The binder covers two neighboring patches of its target: one face of a long helix, and the end of a second helix together with the loop that follows it. The target is the large ribosomal subunit protein bL9 from the Parcubacteria group, and the sequence used here may be one domain of it. The binder is a nanobody, a single antibody domain that reaches its target mainly through three loops, CDR1, CDR2 and CDR3. All structures and binding effects described here are computed, not measured.

Target sequence: MQVILRKQVEKLGHAGDVKDVSSGYFRNFLFPRGLAHLATAAGLEQAKRMQRDAAYQHAKDQEAFAMFLEALQKEQIVILRKATDEGHLFGSVTEADIVSALAGKGHNLDEKHIHLEAHIKELGTYPVTVIFDDMVTGIISITVERDQSPSQK
Starting nanobody sequence: QVQLQESGGGLVQAGGSLRLSCAASGNLFRLFSYGWYRQAPGKEREFVASITFNGIANYADSVKGRFTISRDNAKNTVYLQMNSLKPEDTAVYYCAVLLSPRSRGAPGARYWGQGTQVTVSS

Computed backbone of the complex, before any changes:
């Protein structure tokens, strides 16, 4: 029989999930504890339509983010920093610094989408992983160059 | 993919006002910059106004001071307030997503809406 979970149930699913369970499991465990309700035929059909619509919308979001990422990959993204003669930064470039640099170029990339294994401490060009979800990821190239402005007049 | 739907067009006398709306689908509204474009009969589609993700607006010279672009991130909607309308403003108005937020050109625009007709009579 199909039931709609009202709460998270370990090894079964989350609130709002439609699951197929034995009638004994429902009658003797799920229903008495308020963990699930019986799914009506109309309710099940509505839940399936909602899930299909949500999947369709998520696929459209994936496509939109992929287009944004492709446009971003065509940009030259340069961060200027003061560095020693050996090319060591006096601080580091963090995810937040990358967000700020991109915003200055008019690109809105949330910090949560940036995966940086270690903060950048030297001049150079670095691959930075951008993750929307399991299916949409990519690499942008970030170049950290020496800031020459004040030292050169 | 983003789906855009324009509304608020109509017939108005010269000197009048209209407010156009562009409703965007999906959960990535805040990611993008948006633009308004217009196309008069027999003419190419032209830039009207743009607004960046963080609210910085740009305008074509022909509309500066008369039109105001804005965005409401809570409603996933972009607006174009059009004041002091002239017969020359008669066109179909389109909204679009701008993948290149510094570009005014149509090549940087994506996900065009269906358009809304604005007609300004003398």
């Amino acid at each position: 029989m199909q039931v709609i979970l009202r709460k998270q149930v370990e090894k079964l699913g989350h609130a709002g999930d439609v699951k197929d369970v034995s009638s004994g499991y429902f009658r003797n465990f799920l229903f008495p504890r308020g963990l699930a309700h019986l799914a009506t035929a109309a309710g099940l059909e509505q839940a399936k339509r909602m899930q299909r619509d949500a999947a369709y919308q998520h696929a459209k979001d994936q496509e939109a983010f992929a287009m944004f990422l492709e446009a971003l990959q065509k940009e030259q993204i340069v961060i200027l920093r003061k560095a020693t003669d050996e090319g060591h930064l006096f601080g580091s470039v963090t995810e937040a610094d990358i967000v700020s640099a991109l915003a200055g170029k008019g690109h809105n990339l949330d910090e949560k989408h940036i995966h940086l294994e270690a903060h950048i401490k030297e001049l150079g060009t670095y691959p930075v992983t951008v993750i929307f979800d399991d299916m949409v990821t990519g690499i942008i190239s970030i170049t950290v160059e020496r800031d020459q402005s004040p030292s050169q007049k | 993919q983003v789906q855009l739907q324009e509304s608020g067009g109509g017939l108005v006398q010269a000197g009048g006002s209209l407010r156009l709306s562009c409703a965007a689908s999906g959960n990535l509204f805040r990611l993008f910059s948006y633009g308004w474009y217009r196309q008069a009969p027999g003419k190419e589609r032209e830039f009207v106004a743009s607004i960046t993700f963080n609210g910085i607006a740009n305008y074509a010279d022909s509309v500066k001071g008369r039109f105001t672009i804005s965005r409401d991130n809570a409603k996933n909607t972009v607006y174009l307030q059009m004041n002091s309308l002239k017969p020359e403003d008669t066109a179909v108005y389109y909204c679009a997503v701008l993948l290149s937020p510094r570009s005014r050109g149509a090549p940087g625009a994506r996900y065009w809406g269906q358009g809304t007709q604005v007609t300004v009579s003398s």

Residues are numbered sequentially along each chain, so nanobody positions do not follow an antibody numbering scheme. On the target, the long helix presents Q57, K60, D61, E63, A64, F65, M67, F68 and A71, a mostly greasy strip with charges along its edge. F132, on a strand, lies nearby. The second patch comprises A103, G104 and K105 at the helix end and G106, H107 and N108 in the loop.

In the starting model, CDR1 of the nanobody lies along the long helix: N27 hydrogen-bonds to target D61, L28 sits against D61, A64 and F65, L31 against F68, and F32 against A64 and F68. The backbone of R30 hydrogen-bonds to target N108. In CDR2, F53 covers A103, G106, H107 and N108. From CDR3, L99 and R110 meet M67, P101 meets G106, and R102 lies near K105, which carries the same charge. Framework residue Q1 pairs backbone to backbone with K60. Below, "the parent sequence" means the best design so far, to which each variant is compared.

## Variant 1: F32->G

This mutation replaces a CDR1 phenylalanine with glycine, which has no side chain. Predicted affinity decreases sharply, and the parent sequence is kept. In the parent, the F32 ring rests on A64 and F68 of the target's long helix. The variant has no reliably modelled placement, so its new contacts cannot be read. The likely reason is the loss of hydrophobic bulk against a greasy part of the helix.

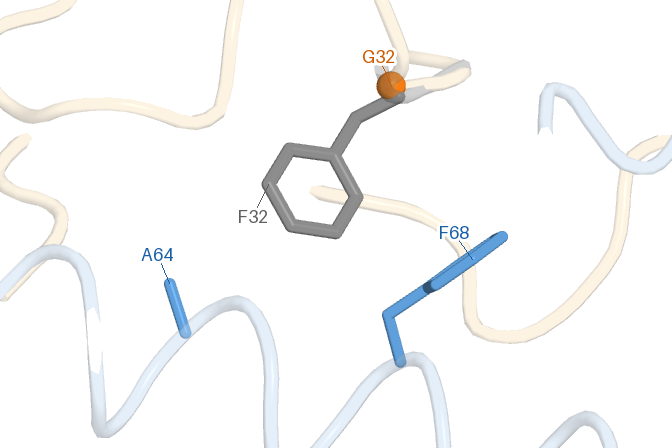
F32->G, with the old side chain in gray, the new residue in orange and target residues A64 and F68 in blue, the variant laid onto the parent's pose. Throughout, dashed lines are the polar contacts of just the one model drawn; the discussion ignores those that don't recur across predictions.

## Variant 2: F32->R

The same CDR1 position now receives arginine, which is long and positively charged. The variant is predicted to bind far more weakly, so the parent sequence stays unchanged. F32 packs against target A64 and F68, neither of which offers a partner for a charge. Again the model gives no dependable pose. Arginine restores size but not greasiness, which suggests that bulk alone does not suffice here.

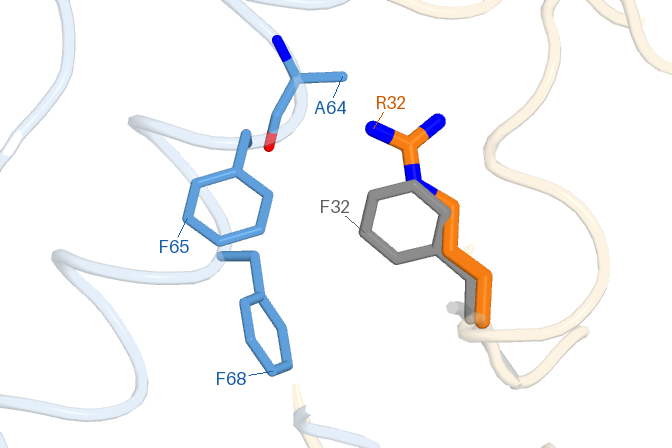
F32->R beside target residues A64, F65 and F68, the variant laid onto the parent's pose.

## Variant 3: Y111->M

Here a tyrosine near the end of CDR3 becomes methionine, a flexible hydrophobic residue. The mutation is expected to reduce affinity severely and is not carried forward. In the parent, Y111 makes only light contact with target E63, A64 and M67, and the variant's own position is uncertain. Such slight contacts do not explain so large a predicted drop.

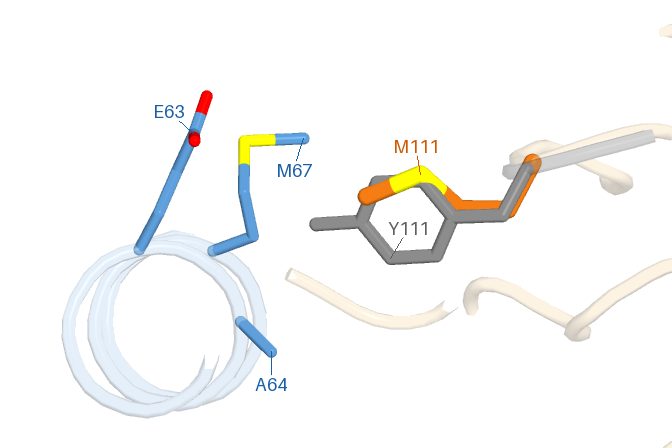
Y111->M near target residues E63, A64 and M67, the variant laid onto the parent's pose.

## Variant 4: F32->H/L99->P/R102->L

One CDR1 mutation joins two in CDR3: histidine for F32, proline for L99 and leucine for R102. Together they cause a large decrease in predicted affinity, and the parent sequence remains the reference. F32 covers A64 and F68, L99 touches M67, and R102 sits close to the like-charged K105 of the target. None of the replacements can be placed with confidence. Exchanging two hydrophobic contacts for a polar ring and a smaller, rigid residue may be costly, but the combination does not show which mutation matters.

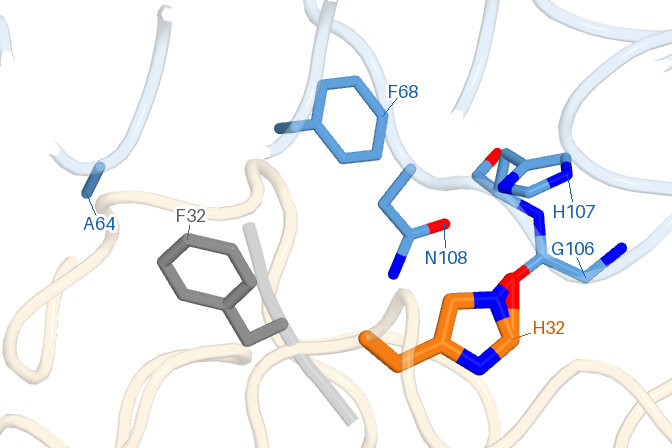
F32->H, with target residues A64, F68, G106, H107 and N108.

## Variant 5: L31->I

Leucine 31 in CDR1 changes to isoleucine, an isomer with its branch closer to the backbone. Predicted affinity increases, and the variant becomes the new parent sequence. Both side chains pack on target F68, so the main contact is kept. Elsewhere, P101 of CDR3 now touches H107 as well as G106. The hydrophobic character suits F68 in either case, and the contacts only partly account for the predicted gain.

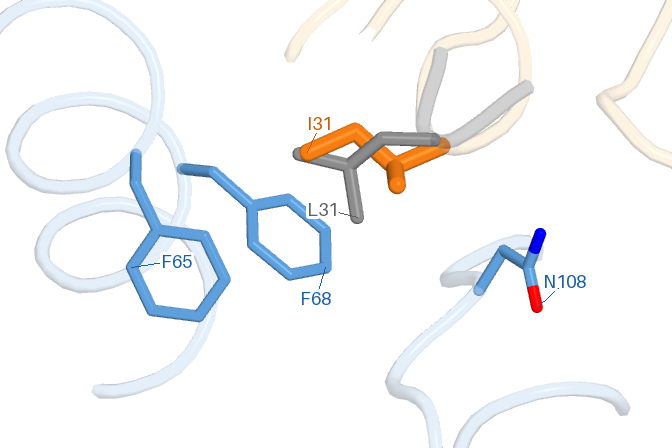
L31->I, with target residues F65, F68 and N108.

## Variant 6: F53->Q

The CDR2 phenylalanine becomes glutamine, which is polar and not aromatic. This variant is predicted to bind much more weakly, and the parent sequence, now carrying I31, is retained. F53 is the nanobody's broadest contact with the second patch, lying over A103, G106, H107 and N108 of the target. With glutamine, no trustworthy arrangement emerges. A plausible reason is that a polar chain cannot replace the hydrophobic cover of the ring.

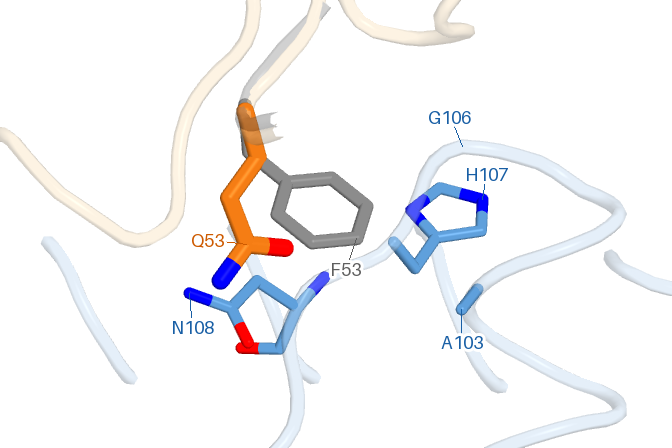
F53->Q over target residues A103, G106, H107 and N108, the variant laid onto the parent's pose.

## Variant 7: Y111->A

Position 111 in CDR3 is tested again, this time with alanine, which removes most of the side chain. A large fall in predicted affinity follows, and the mutation is dropped. The tyrosine grazes target E63, A64 and M67, while the alanine variant has no clear pose. As with methionine at this site, the modest contacts leave the size of the effect unexplained. The tyrosine may matter for something other than direct contact, but the models do not show what.

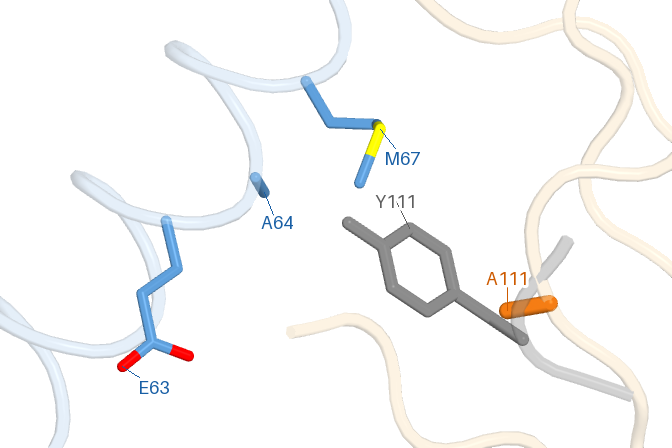
Y111->A near target residues E63, A64 and M67, the variant laid onto the parent's pose.

## Variant 8: L28->R

In CDR1, a leucine gives way to a positively charged arginine. The mutation is expected to reduce affinity strongly, and the parent sequence stands. L28 packs on target D61, A64 and F65. Although D61 is negatively charged and could in principle attract arginine, the model does not settle on a pose that shows such a pairing. The likelier influence is the cost of placing a charge beside A64 and F65.

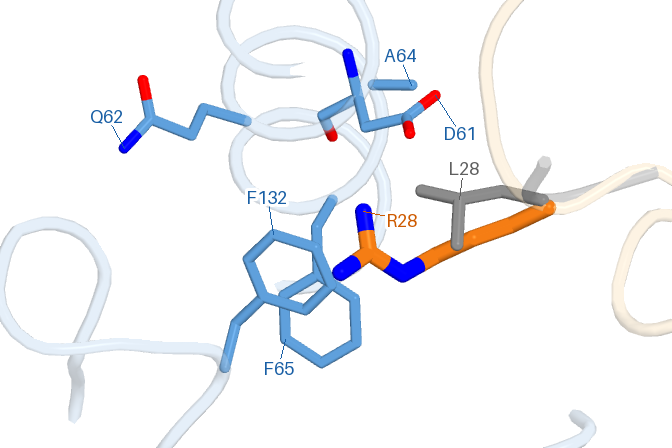
L28->R, with target residues D61, Q62, A64, F65 and F132, the variant laid onto the parent's pose.

## Variant 9: R30->S

Arginine 30 in CDR1 is shortened to serine, which is small and uncharged. The variant is predicted to bind more tightly and replaces the parent sequence. Before and after the change, the backbone of residue 30 hydrogen-bonds to target N108. Because the backbone makes this bond, it can survive the loss of the long side chain, which seems to be dispensable here. The contacts do not show where the predicted improvement itself comes from.

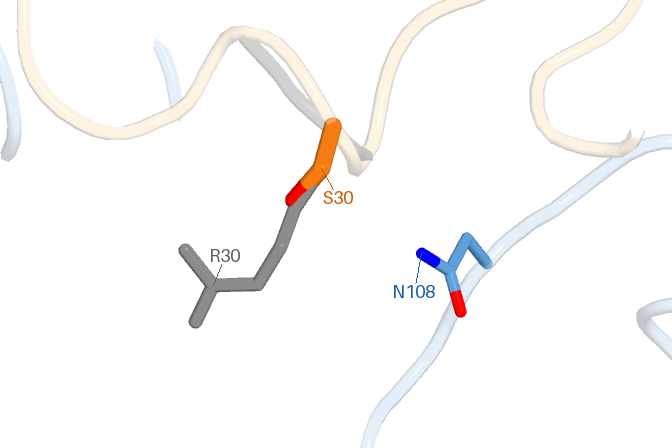
R30->S beside target residue N108.

## Variant 10: F32->A

Alanine now takes the place of F32 in CDR1, leaving a small hydrophobic stub. Predicted affinity drops steeply, so the parent sequence, with I31 and S30, is kept. The phenylalanine spans A64 and F68 on the target, and the alanine variant lacks a convincing pose. Alanine is hydrophobic but small, so the result is consistent with a need for both greasiness and size at this position.

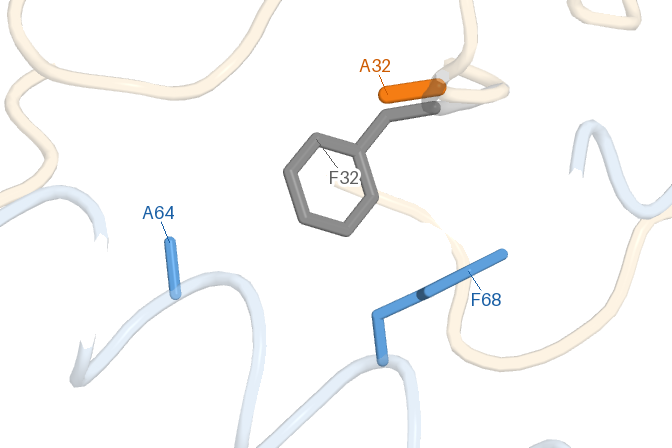
F32->A beside target residues A64 and F68, the variant laid onto the parent's pose.

## Variant 11: L28->R

This mutation repeats variant 8, but in a parent sequence that now has serine at position 30. The outcome is the same: a large predicted loss of affinity, with nothing carried forward. L28 still rests on D61, A64 and F65 of the target, and arginine again yields no firm placement. Removing the nearby positive charge of R30 does not make L28->R acceptable, so crowding by that charge is unlikely to be the main obstacle.

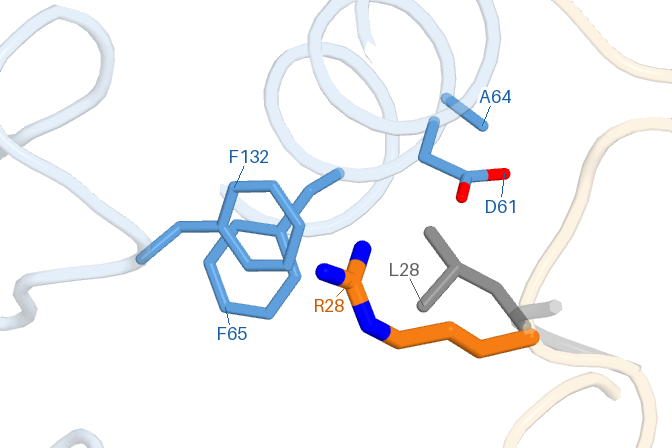
L28->R in the newer parent, with target residues D61, A64, F65 and F132, the variant laid onto the parent's pose.

## Variant 12: F53->H

In CDR2, phenylalanine 53 is exchanged for histidine, which keeps a ring but makes it smaller and more polar. The variant is predicted to bind far more weakly, and the parent sequence is unchanged. The original ring packs on target A103, G106, H107 and N108; the histidine version cannot be positioned reliably. Taken with glutamine at the same site, this suggests that the hydrophobic nature of phenylalanine counts, not just the presence of a ring.

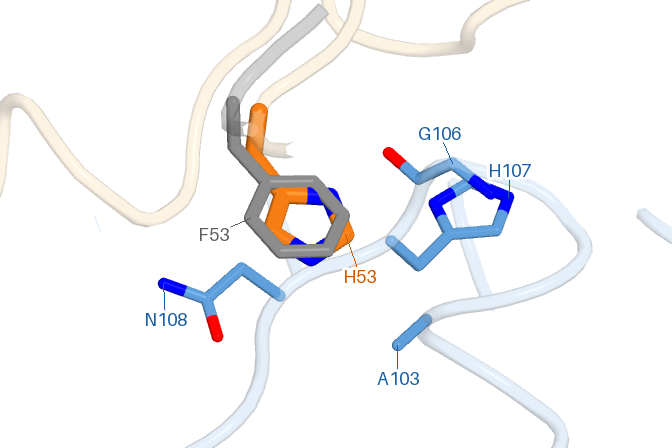
F53->H, with target residues A103, G106, H107 and N108.

## Variant 13: S30->Y/F32->V/P101->I

Two CDR1 mutations, tyrosine for S30 and valine for F32, accompany isoleucine for P101 in CDR3. The triple variant is expected to reduce affinity greatly and is set aside. In the parent, S30 bonds to N108 through its backbone, F32 covers A64 and F68, and P101 packs on G106 and H107. None of these contacts can be confirmed in the variant. Valine is smaller than phenylalanine, a possible contributor, but the three effects are not separated.

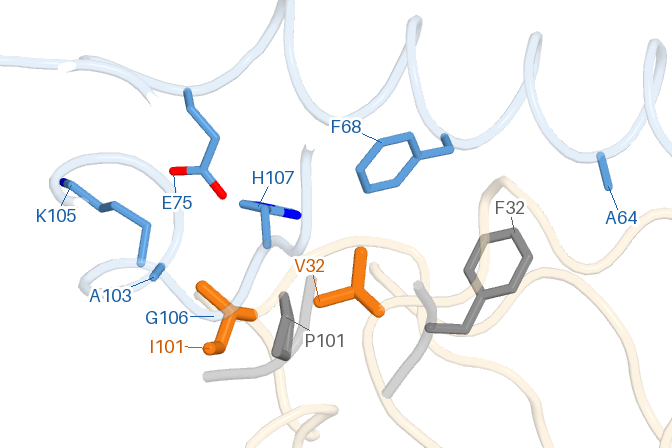
F32->V and P101->I, with target residues including A64, F68, G106 and H107, the variant laid onto the parent's pose.

## Variant 14: L28->I/F32->M/P101->I

All three replacements here are hydrophobic: isoleucine for L28 and methionine for F32 in CDR1, and isoleucine for P101 in CDR3. Even so, predicted affinity decreases by a wide margin, and the parent sequence persists. L28 meets target D61, A64 and F65, F32 meets A64 and F68, and P101 meets G106 and H107. The variant's pose is unresolved. Greasy character alone evidently does not preserve the predicted interface, though the responsible mutation cannot be identified.

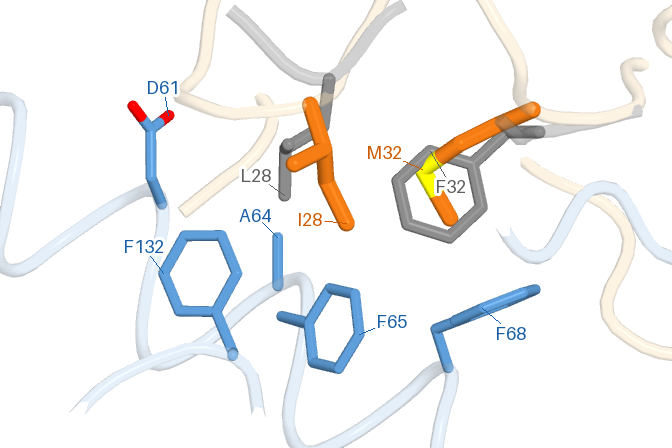
L28->I and F32->M, with target residues D61, A64, F65, F68 and F132, the variant laid onto the parent's pose.

## Variant 15: N27->R/L99->A/R110->E

Asparagine 27 in CDR1 becomes arginine, while in CDR3 L99 shrinks to alanine and R110 switches to negatively charged glutamate. The combination is predicted to bind much more weakly, and none of it is adopted. N27 hydrogen-bonds to target D61 and packs on it, while L99 and R110 both lie against M67. The new side chains have no dependable positions. Less hydrophobic cover over M67 may contribute, but the shares remain unknown.

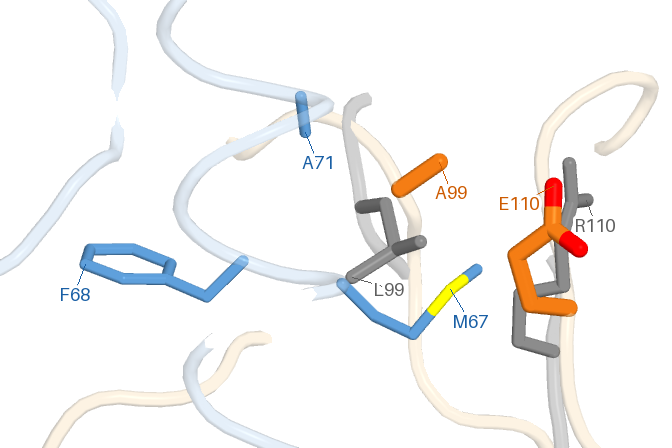
L99->A and R110->E, with target residues M67, F68 and A71, the variant laid onto the parent's pose.

## Variant 16: L99->F/R102->I/Y111->K

Three CDR3 positions change together: L99 to phenylalanine, R102 to isoleucine and Y111 to lysine. A severe drop in predicted affinity results, and the parent sequence holds. L99 and Y111 both pack on target M67 in this parent, and R102 is near K105. Once more the model offers no clear pose. Y111 already tolerates neither methionine nor alanine in the predictions, so lysine there is a reasonable suspect, not a proven cause.

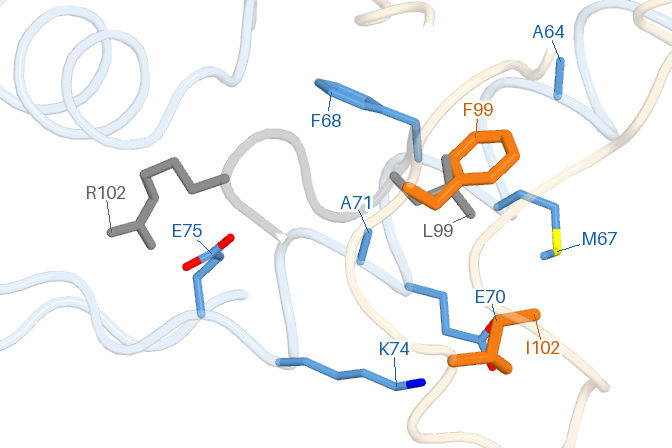
L99->F and R102->I, with target residues including A64, M67, F68 and A71, the variant laid onto the parent's pose.

## Variant 17: S33->A/R102->Y/P107->E

Serine 33 in CDR1 becomes alanine, and in CDR3 R102 becomes tyrosine and P107 becomes glutamate. Predicted affinity increases, and all three mutations pass into the new parent sequence. S33 gives up a faint contact with target G106, and position 107 has no lasting target contact before or after. The visible change is at 102, where arginine near the like-charged K105 is replaced by tyrosine packing on that lysine. Relief of charge repulsion may help, although the three mutations are not tested apart.

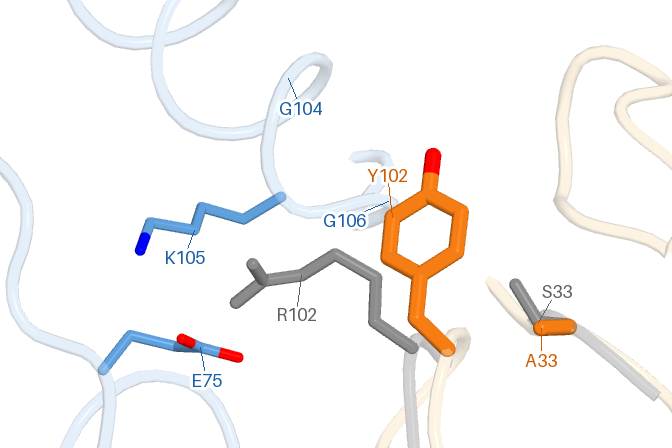
S33->A and R102->Y, with target residues E75, G104, K105 and G106.

## Variant 18: G26->K/F53->Q/L99->G

Lysine replaces G26 in CDR1, glutamine replaces F53 in CDR2, and glycine replaces L99 in CDR3. The variant is expected to have far lower affinity, and the parent sequence is left as it is. G26 lightly touches target Q57 and D61, F53 covers A103, G106, H107 and N108, and L99 packs on M67. The modelled pose is not reliable. F53->Q alone gives a large predicted loss in an earlier parent, so it may weigh heavily here too; the other two remain untested singly.

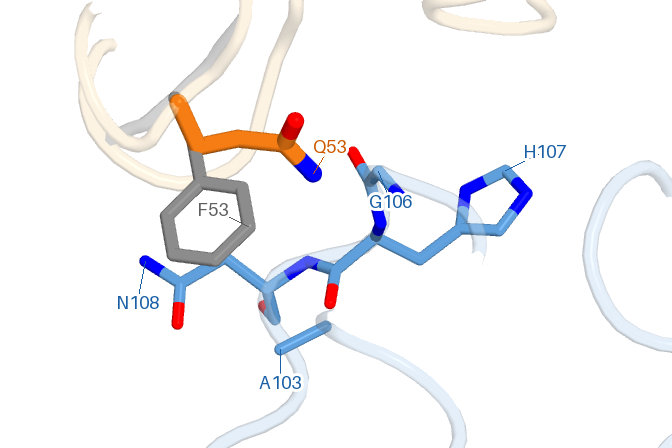
F53->Q, with target residues A103, G106, H107 and N108, the variant laid onto the parent's pose.

## The overall best design

The best design is variant 17, which combines R30->S, L31->I, S33->A, R102->Y and P107->E. It is predicted to bind far more tightly than the starting nanobody, and its interface is modelled with confidence.

Final nanobody sequence: QVQLQESGGGLVQAGGSLRLSCAASGNLFSIFAYGWYRQAPGKEREFVASITFNGIANYADSVKGRFTISRDNAKNTVYLQMNSLKPEDTAVYYCAVLLSPYSRGAEGARYWGQGTQVTVSS

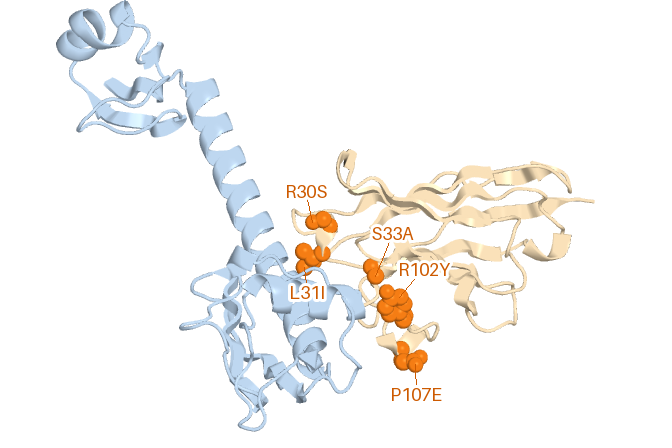
The whole final complex, with the target in pale blue, the nanobody in pale orange and the side chains that differ from the start as orange spheres.

## What this target wants from a binder

The predictions favor a hydrophobic CDR1 against the long helix. Position 32 carries much of this contact and favors phenylalanine over A64 and F68: glycine, alanine and arginine each fail alone, while histidine, valine and methionine fail only in combinations. Position 28 favors leucine against D61, A64 and F65, where arginine fails in two parents; isoleucine is unresolved. At position 31, isoleucine is preferred to leucine against F68.

On the second patch, position 53 favors phenylalanine over A103, G106, H107 and N108, and polar glutamine or histidine is best avoided. Position 30 needs its backbone bond to N108 more than a long charged side chain, so serine serves well.

In CDR3, tyrosine at 111 is best kept, though its contacts do not explain why. Near K105, an uncharged aromatic residue at 102 looks preferable to arginine, with the doubt that it was tested only alongside other mutations. N27 beside D61, L99 on M67, and P101 on G106 and H107 are sensible to retain, but their individual importance remains open.